# A helical minibinder for S-adenosylmethionine decarboxylase proenzyme

The surface this binder covers is formed mainly by two helices and nearby loops of S-adenosylmethionine decarboxylase proenzyme from the Microgenomates group. The binder, a 76-residue miniprotein, meets it with its own first two helices.

Target sequence: MKGFGLHLTLDGYGDRQDLLADSKLVREVLNSLPNLLQMRKILEPKVLWYDGGEKPEDRGVSGFVMIAESHIAIHTFSQKNFLTADIYSCKWFDAEKAIVYFKKAFGLKKIETEISQRGLQFPRT

Starting binder: HHYRRELDEAFERIVDVVLLAQRRGHNSPRFQELVAQASSELDRAARSGDPREAHRALREVEATVHDLVEAIERDN

Predicted complex (target, then binder):
């Protein structure tokens, strides 16, 4: 890893609206994924239902967990068959393992990902 | 490529057990500890590049996955 941190962004598409609207599932993903990636949680996951406000079609689940090296965040849009998530860490992690878990957990059919290195000028001397 | 596919398949089996536990409402501290240990063993073997360590890790994960599935099914 060249920079200060590694950032995975993931946009997932699938028709399991029941899974995308499931706050317990989102909480379980935020509880288990750190263990699968050898990350340590430093707070309990915060998970809440968003009713969409003036746009009910935007309703879904939002969740976040702080880990020792940064965070994991998830936002679902169950009526739109969509979720967006990201993992940022100042320690290397196996992004493919995260992608496998997200896909299986939410029954995703298609996934777009980007992996970027952050803080390329970070002084390590 | 030494053992890469087998290690990846073992990780997918761990994921499957985690998802099974979630569907069954099974989530004990011991369960989570074993999951973390199994995933860590695969990571260590992959980083080593040693076929003997990979073979050992694969056997240990298989035994762990079997025990976890048995525990989940016993609680039902």

One target helix presents E28, S32, N35 and L36, with Q38 in the loop beyond. The other presents K97, V100, Y101, K104 and A105. Nonpolar surface thus lies among amides and charged groups.

All structures and binding changes described here are computational predictions, not experimental observations. Each design is compared with the parent sequence, the best design up to that point, and every mutation is in the binder.

## L19->F + Q32->W + D43->E

With these three mutations, the binder is predicted to hold the target far less firmly. In the parent sequence, L19 rests on target K104 and A105, Q32 hydrogen-bonds to target N35, and D43 grazes target Q38, W92 and K97. The mutant docks elsewhere, with F19 near target F64, W32 near target H71 and E43 on target I42 and A68. All three side chains grow, but this design cannot separate their effects. None is kept.

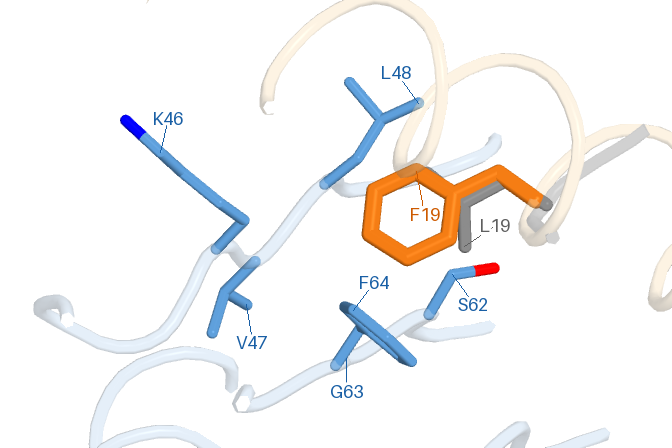
L19->F near target L48, S62, G63 and F64, with the old binder laid onto the new pose (old side chain gray, new one orange, target residues blue). In every panel, a dashed line is a polar contact in that particular model; the text follows the consensus of the predictions, so the two can differ.

## L19->F

For L19->F alone, the predicted outcome is a large loss of affinity. Leucine fits against target K104 and A105, whereas phenylalanine leaves the binder without a reliable placement. The larger, rigid ring probably suits this spot poorly, and leucine stays.

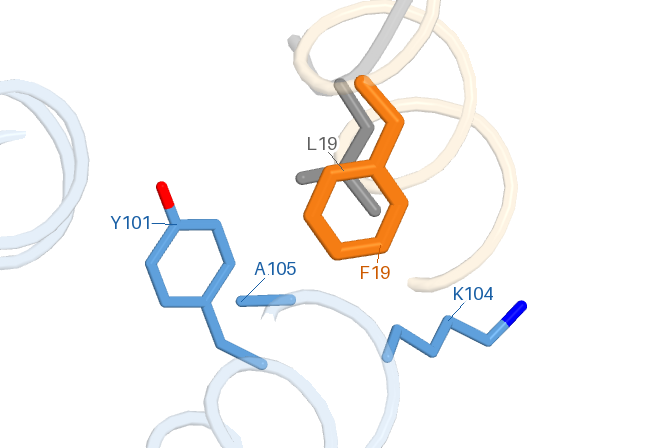
L19->F with target Y101, K104 and A105.

## A36->V

The short version for A36->V: much worse predicted binding. Both residues lie against target N35 from helix 2, but with valine the binder shifts and its S39 loses a hydrogen bond to the backbone of target L36. In this sequence, the added bulk may displace the helix. The parent sequence is unchanged.

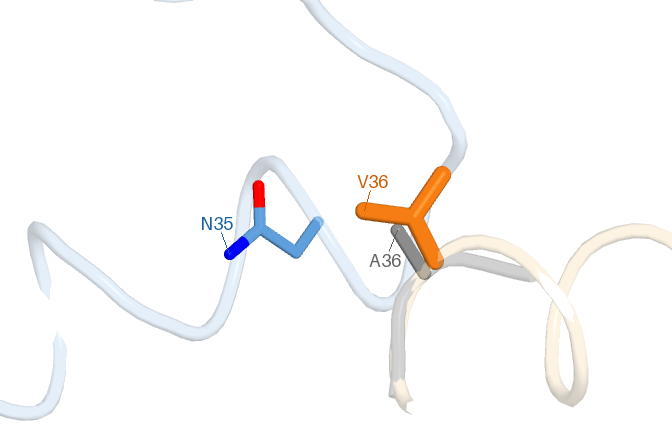
A36->V beside target N35.

## Q32->N

Engineered into the parent sequence, Q32->N roughly preserves predicted binding. The shorter amide on helix 2 gives up its hydrogen bond to target N35 and hardly reaches it. New hydrogen bonds may compensate: binder Q22 to target S32, the binder's A36 backbone to target Q38, and binder S39 to target K97. The mutation is not adopted.

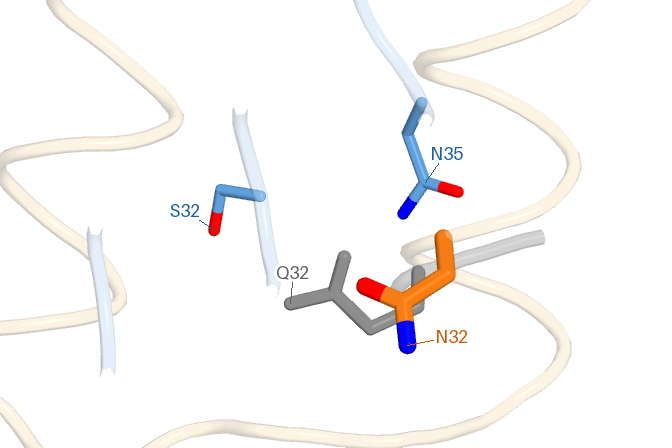
Q32->N with target S32 and N35.

## Q32->D

With Q32->D, the binder is predicted to hold the target more firmly. Like asparagine, aspartate only brushes target N35, and the same hydrogen bonds appear elsewhere. The contacts therefore do not explain its advantage, although the similar size of the two residues suggests a role for the negative charge. This design becomes the parent sequence.

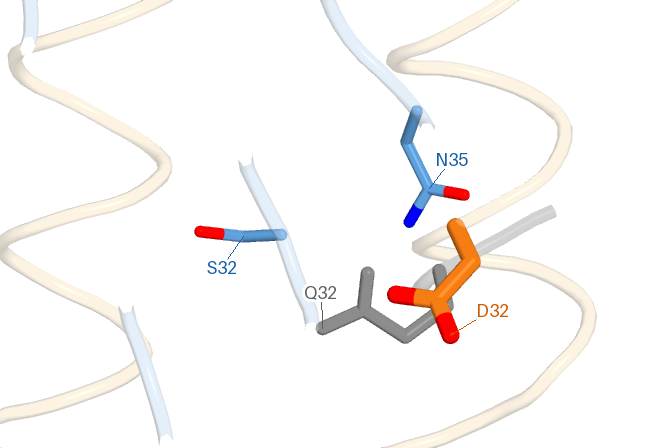
Q32->D with target S32 and N35.

## V35->I

For V35->I, the predicted outcome is essentially no change in affinity. Either side chain reaches from helix 2 to target L36, so the extra carbon appears to add little to an existing nonpolar contact. Valine stays.

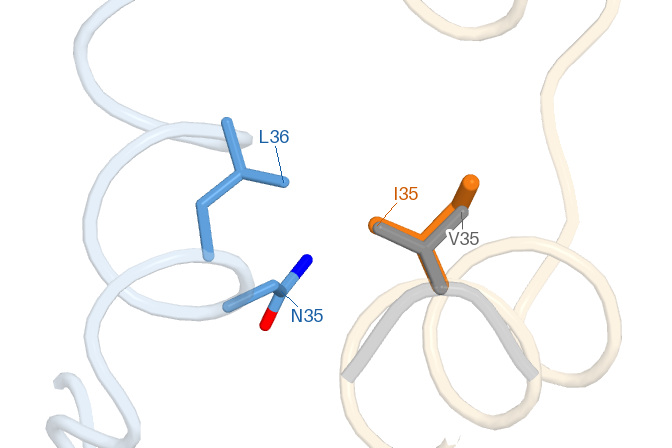
V35->I beside target N35 and L36.

## E12->R + V35->I + A36->P

In short, this combination is expected to bind far worse. The parent sequence sets E12, V35 and A36 against target K104, L36 and N35, respectively, but the mutant has no dependable placement. Since V35->I alone is tolerated, suspicion falls on the other two. Arginine brings positive charge toward a lysine, and proline disrupts helical hydrogen bonding. Neither is tested alone, and all three are dropped.

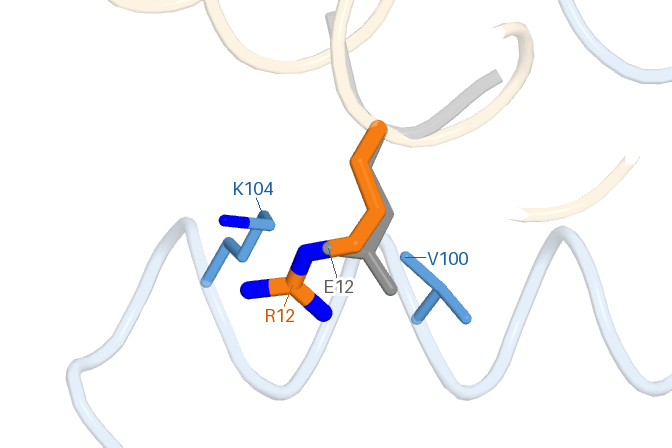
E12->R near target V100 and K104, with the variant laid onto the earlier design's pose.

## Q22->I + N27->R + A36->V

Engineered into the parent sequence, these mutations tighten predicted binding. On helix 1, I22 keeps glutamine's contact with target E28 but loses its hydrogen bonds to target S32 and Y101. In the binder's loop, where N27 has no lasting partner, R27 forms a salt bridge with target E28. Binder V36 still touches target N35, without the backbone hydrogen bond to target Q38.

The salt bridge is a plausible contributor, but no design isolates it. A36->V, harmful alone in the starting binder, is accommodated here, which suggests that its effect depends on context. All three are carried forward.

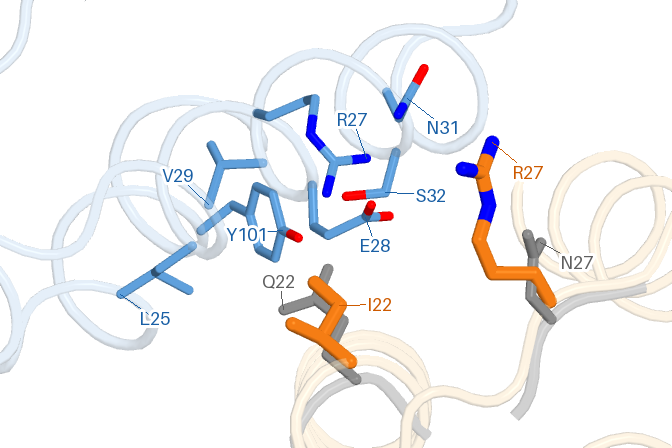
Q22->I + N27->R with target L25, E28, N31, S32 and Y101.

## F11->L

With F11->L, the modelled binder holds the target more firmly. Phenylalanine on helix 1 touches target L36 and K97, while leucine settles against target E96, K97 and V100. Binder V15 gains contact with target V100, and binder D32 and V35 close onto target N35. Lost in exchange are the salt bridge from binder E12 to target K104 and the contacts of binder V18 and V35 with target Y101 and L36, respectively. The smaller side chain may let the helices seat better, and it joins the parent sequence.

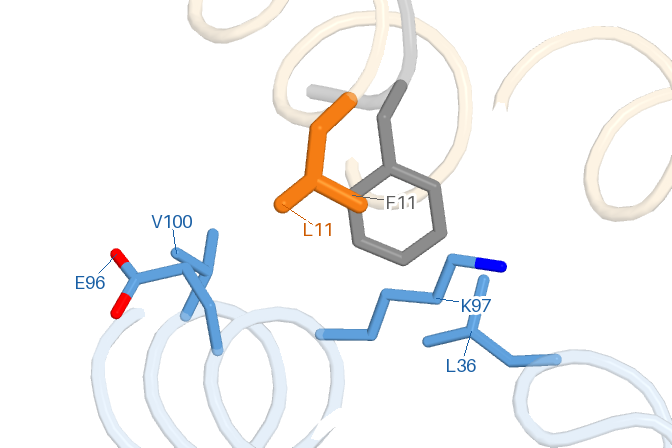
F11->L among target L36, E96, K97 and V100.

## R74->A

For R74->A, the prediction is about the same affinity. Neither residue at this helix 3 position keeps contact with the target, which probably explains why removing the charge matters little. Arginine stays.

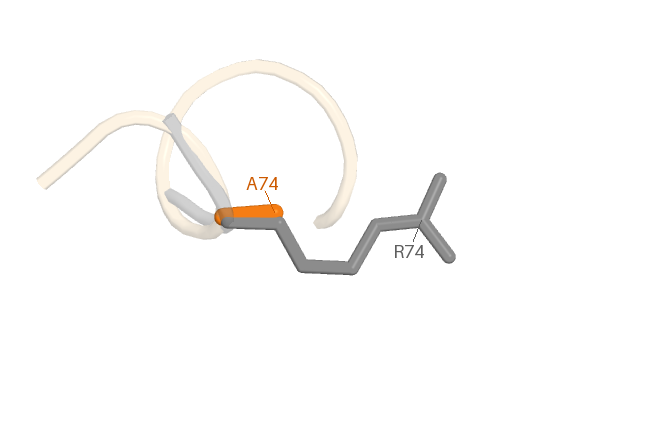
R74->A, with no target residue close enough to draw.

## R47->S

The short version for R47->S: little or no change in predicted binding. Although helix 2 contributes to the interface, neither arginine nor serine engages the target steadily from this position. The mutation is not kept.

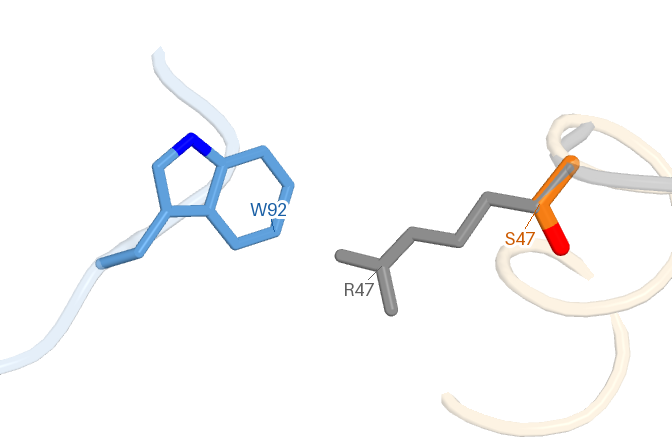
R47->S with target W92.

## L19->F in the current parent sequence

Engineered into this parent sequence, L19->F loosens predicted binding. This time the ring touches the same target residues as leucine, Y101, K104 and A105, and binder V18 regains contact with target Y101. These contacts do not explain the loss, but the earlier single mutation also points to a poorer fit for phenylalanine. Leucine is retained.

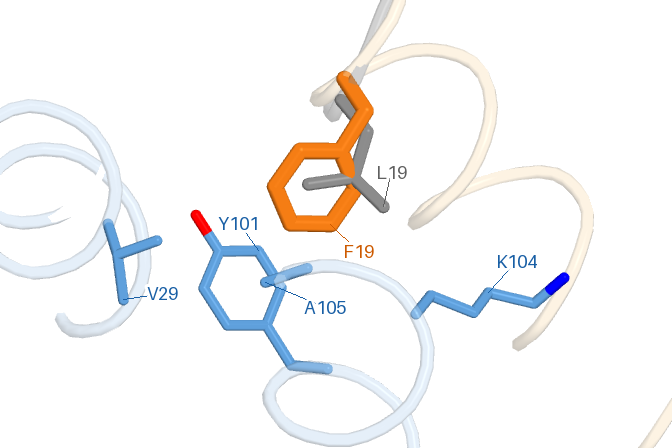
L19->F with target V29, Y101, K104 and A105.

## I22->Y

With I22->Y, the binder is expected to hold the target far less firmly. Isoleucine lies against target E28, whereas tyrosine meets target A73 and H75 in a different docking arrangement. The original site may lack room for the long aromatic side chain. Isoleucine stays.

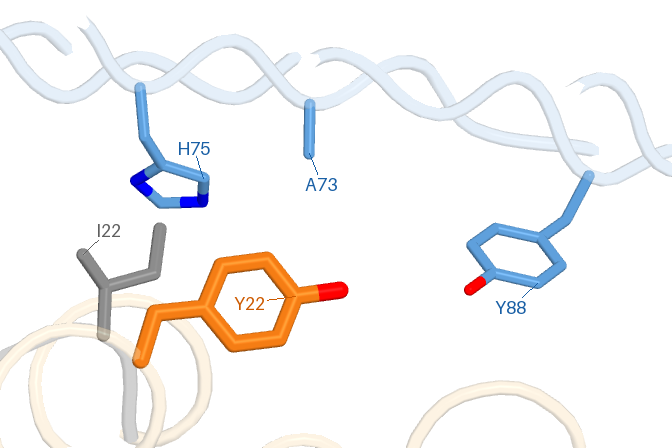
I22->Y near target A73, H75 and Y88, with the old binder laid onto the new pose.

## V18->I

For V18->I, the computed outcome is no appreciable change in affinity. Valine on helix 1 only skims target S32 and Y101, while isoleucine makes fuller contact with target L36 and Y101. There seems to be room for the extra carbon but little reward for it, and valine remains.

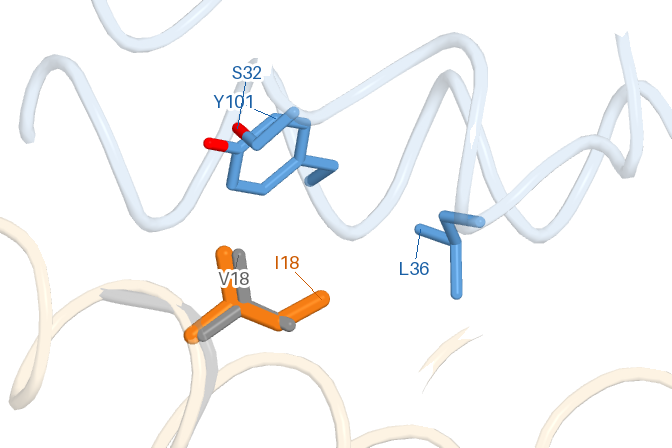
V18->I with target S32, L36 and Y101.

## L7->I

In brief, L7->I is predicted to leave binding about where it is. The swap conserves size and nonpolar character at a helix 1 position where neither residue has a persistent target contact. The parent sequence stands.

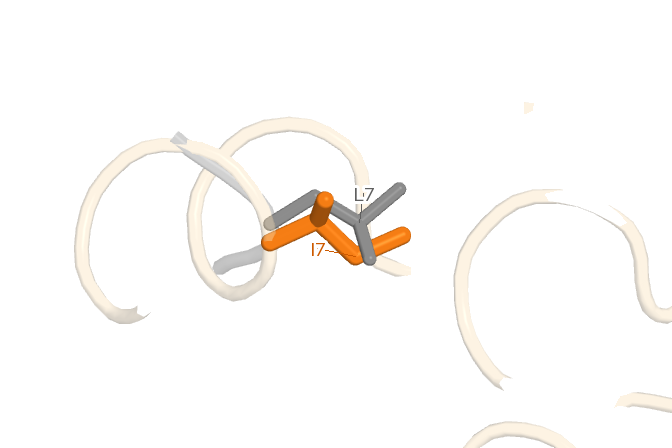
L7->I, with no target residue near enough to show.

## D16->G

Introduced into the parent sequence, D16->G greatly loosens predicted binding. Aspartate forms a salt bridge with target K104, and with glycine the binder cannot be placed reliably. Glycine both removes the charge and tends to destabilize helices, so either effect could be responsible. Aspartate is kept.

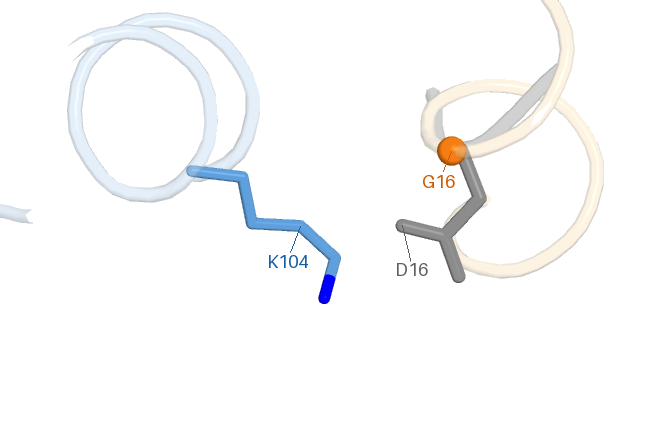
D16->G near target K104, with the variant laid onto the earlier design's pose.

## D32->Q

With D32->Q, the binder is predicted to hold the target far less firmly. In the parent sequence, aspartate now rests against target N35 and hydrogen-bonds to it. Restoring glutamine moves the binder, placing Q32 against target H7, H71 and Y88, with a hydrogen bond to that H71. Glutamine is compatible with the original site in the starting binder, so the intervening mutations may have increased reliance on the shorter, charged residue. Aspartate stays.

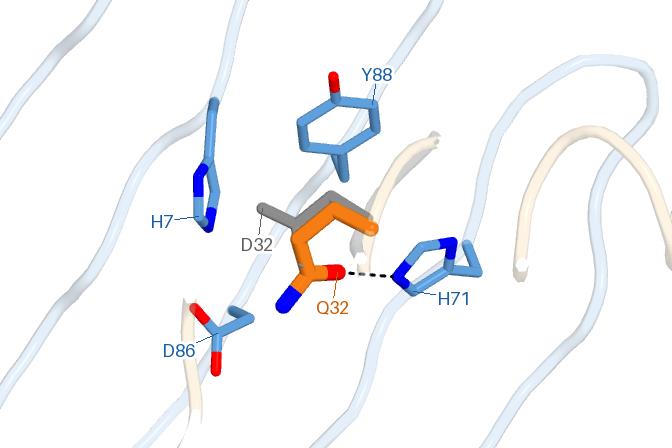
D32->Q near target H7, H71, D86 and Y88, with the old binder laid onto the new pose.

## F11->L + Q22->I + N27->R + Q32->D + A36->V

The best design overall carries these five mutations. It is predicted to bind far better than the starting binder, and its interface is modelled with confidence.

Final binder: HHYRRELDEALERIVDVVLLAIRRGHRSPRFDELVVQASSELDRAARSGDPREAHRALREVEATVHDLVEAIERDN

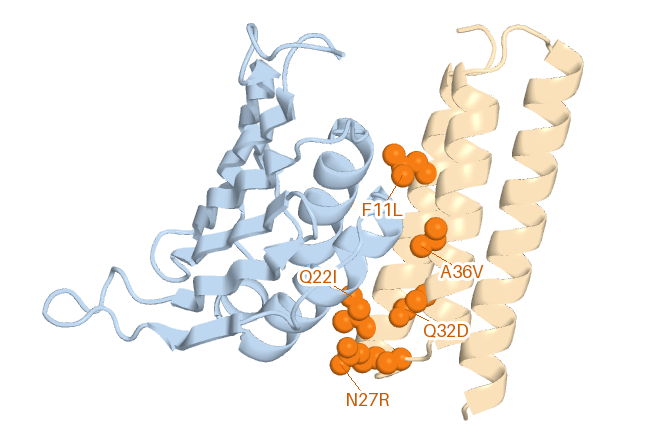
The whole final complex, with the target pale blue, the binder pale orange and the side chains that differ from the start as orange spheres.

## What this target wants from a binder

On binder helix 1, the predictions favor aliphatic side chains of moderate size. L11, V15 and L19 cover the target helix from E96 to A105, while I22 meets target E28. Complementary charges flank this strip: binder D16 pairs with target K104, and binder R27 with target E28, although the support for I22 and R27 comes from a combined change.

On binder helix 2, they favor aspartate at position 32, which joins V35 and V36 around target N35. Polar side chains complete the contact, with binder S39 hydrogen-bonding to target Q38, K97 and the L36 backbone, and binder D43 engaging target Q38 and K97.

The predictions disfavor the aromatic residues examined at binder positions 11, 19 and 22, glycine at 16, a return to glutamine at 32, and the combination containing arginine at 12 and proline at 36. Slightly larger side chains at 18 or 35 bring no computed benefit, nor do the mutations at 7, 47 and 74, which lie outside the interface.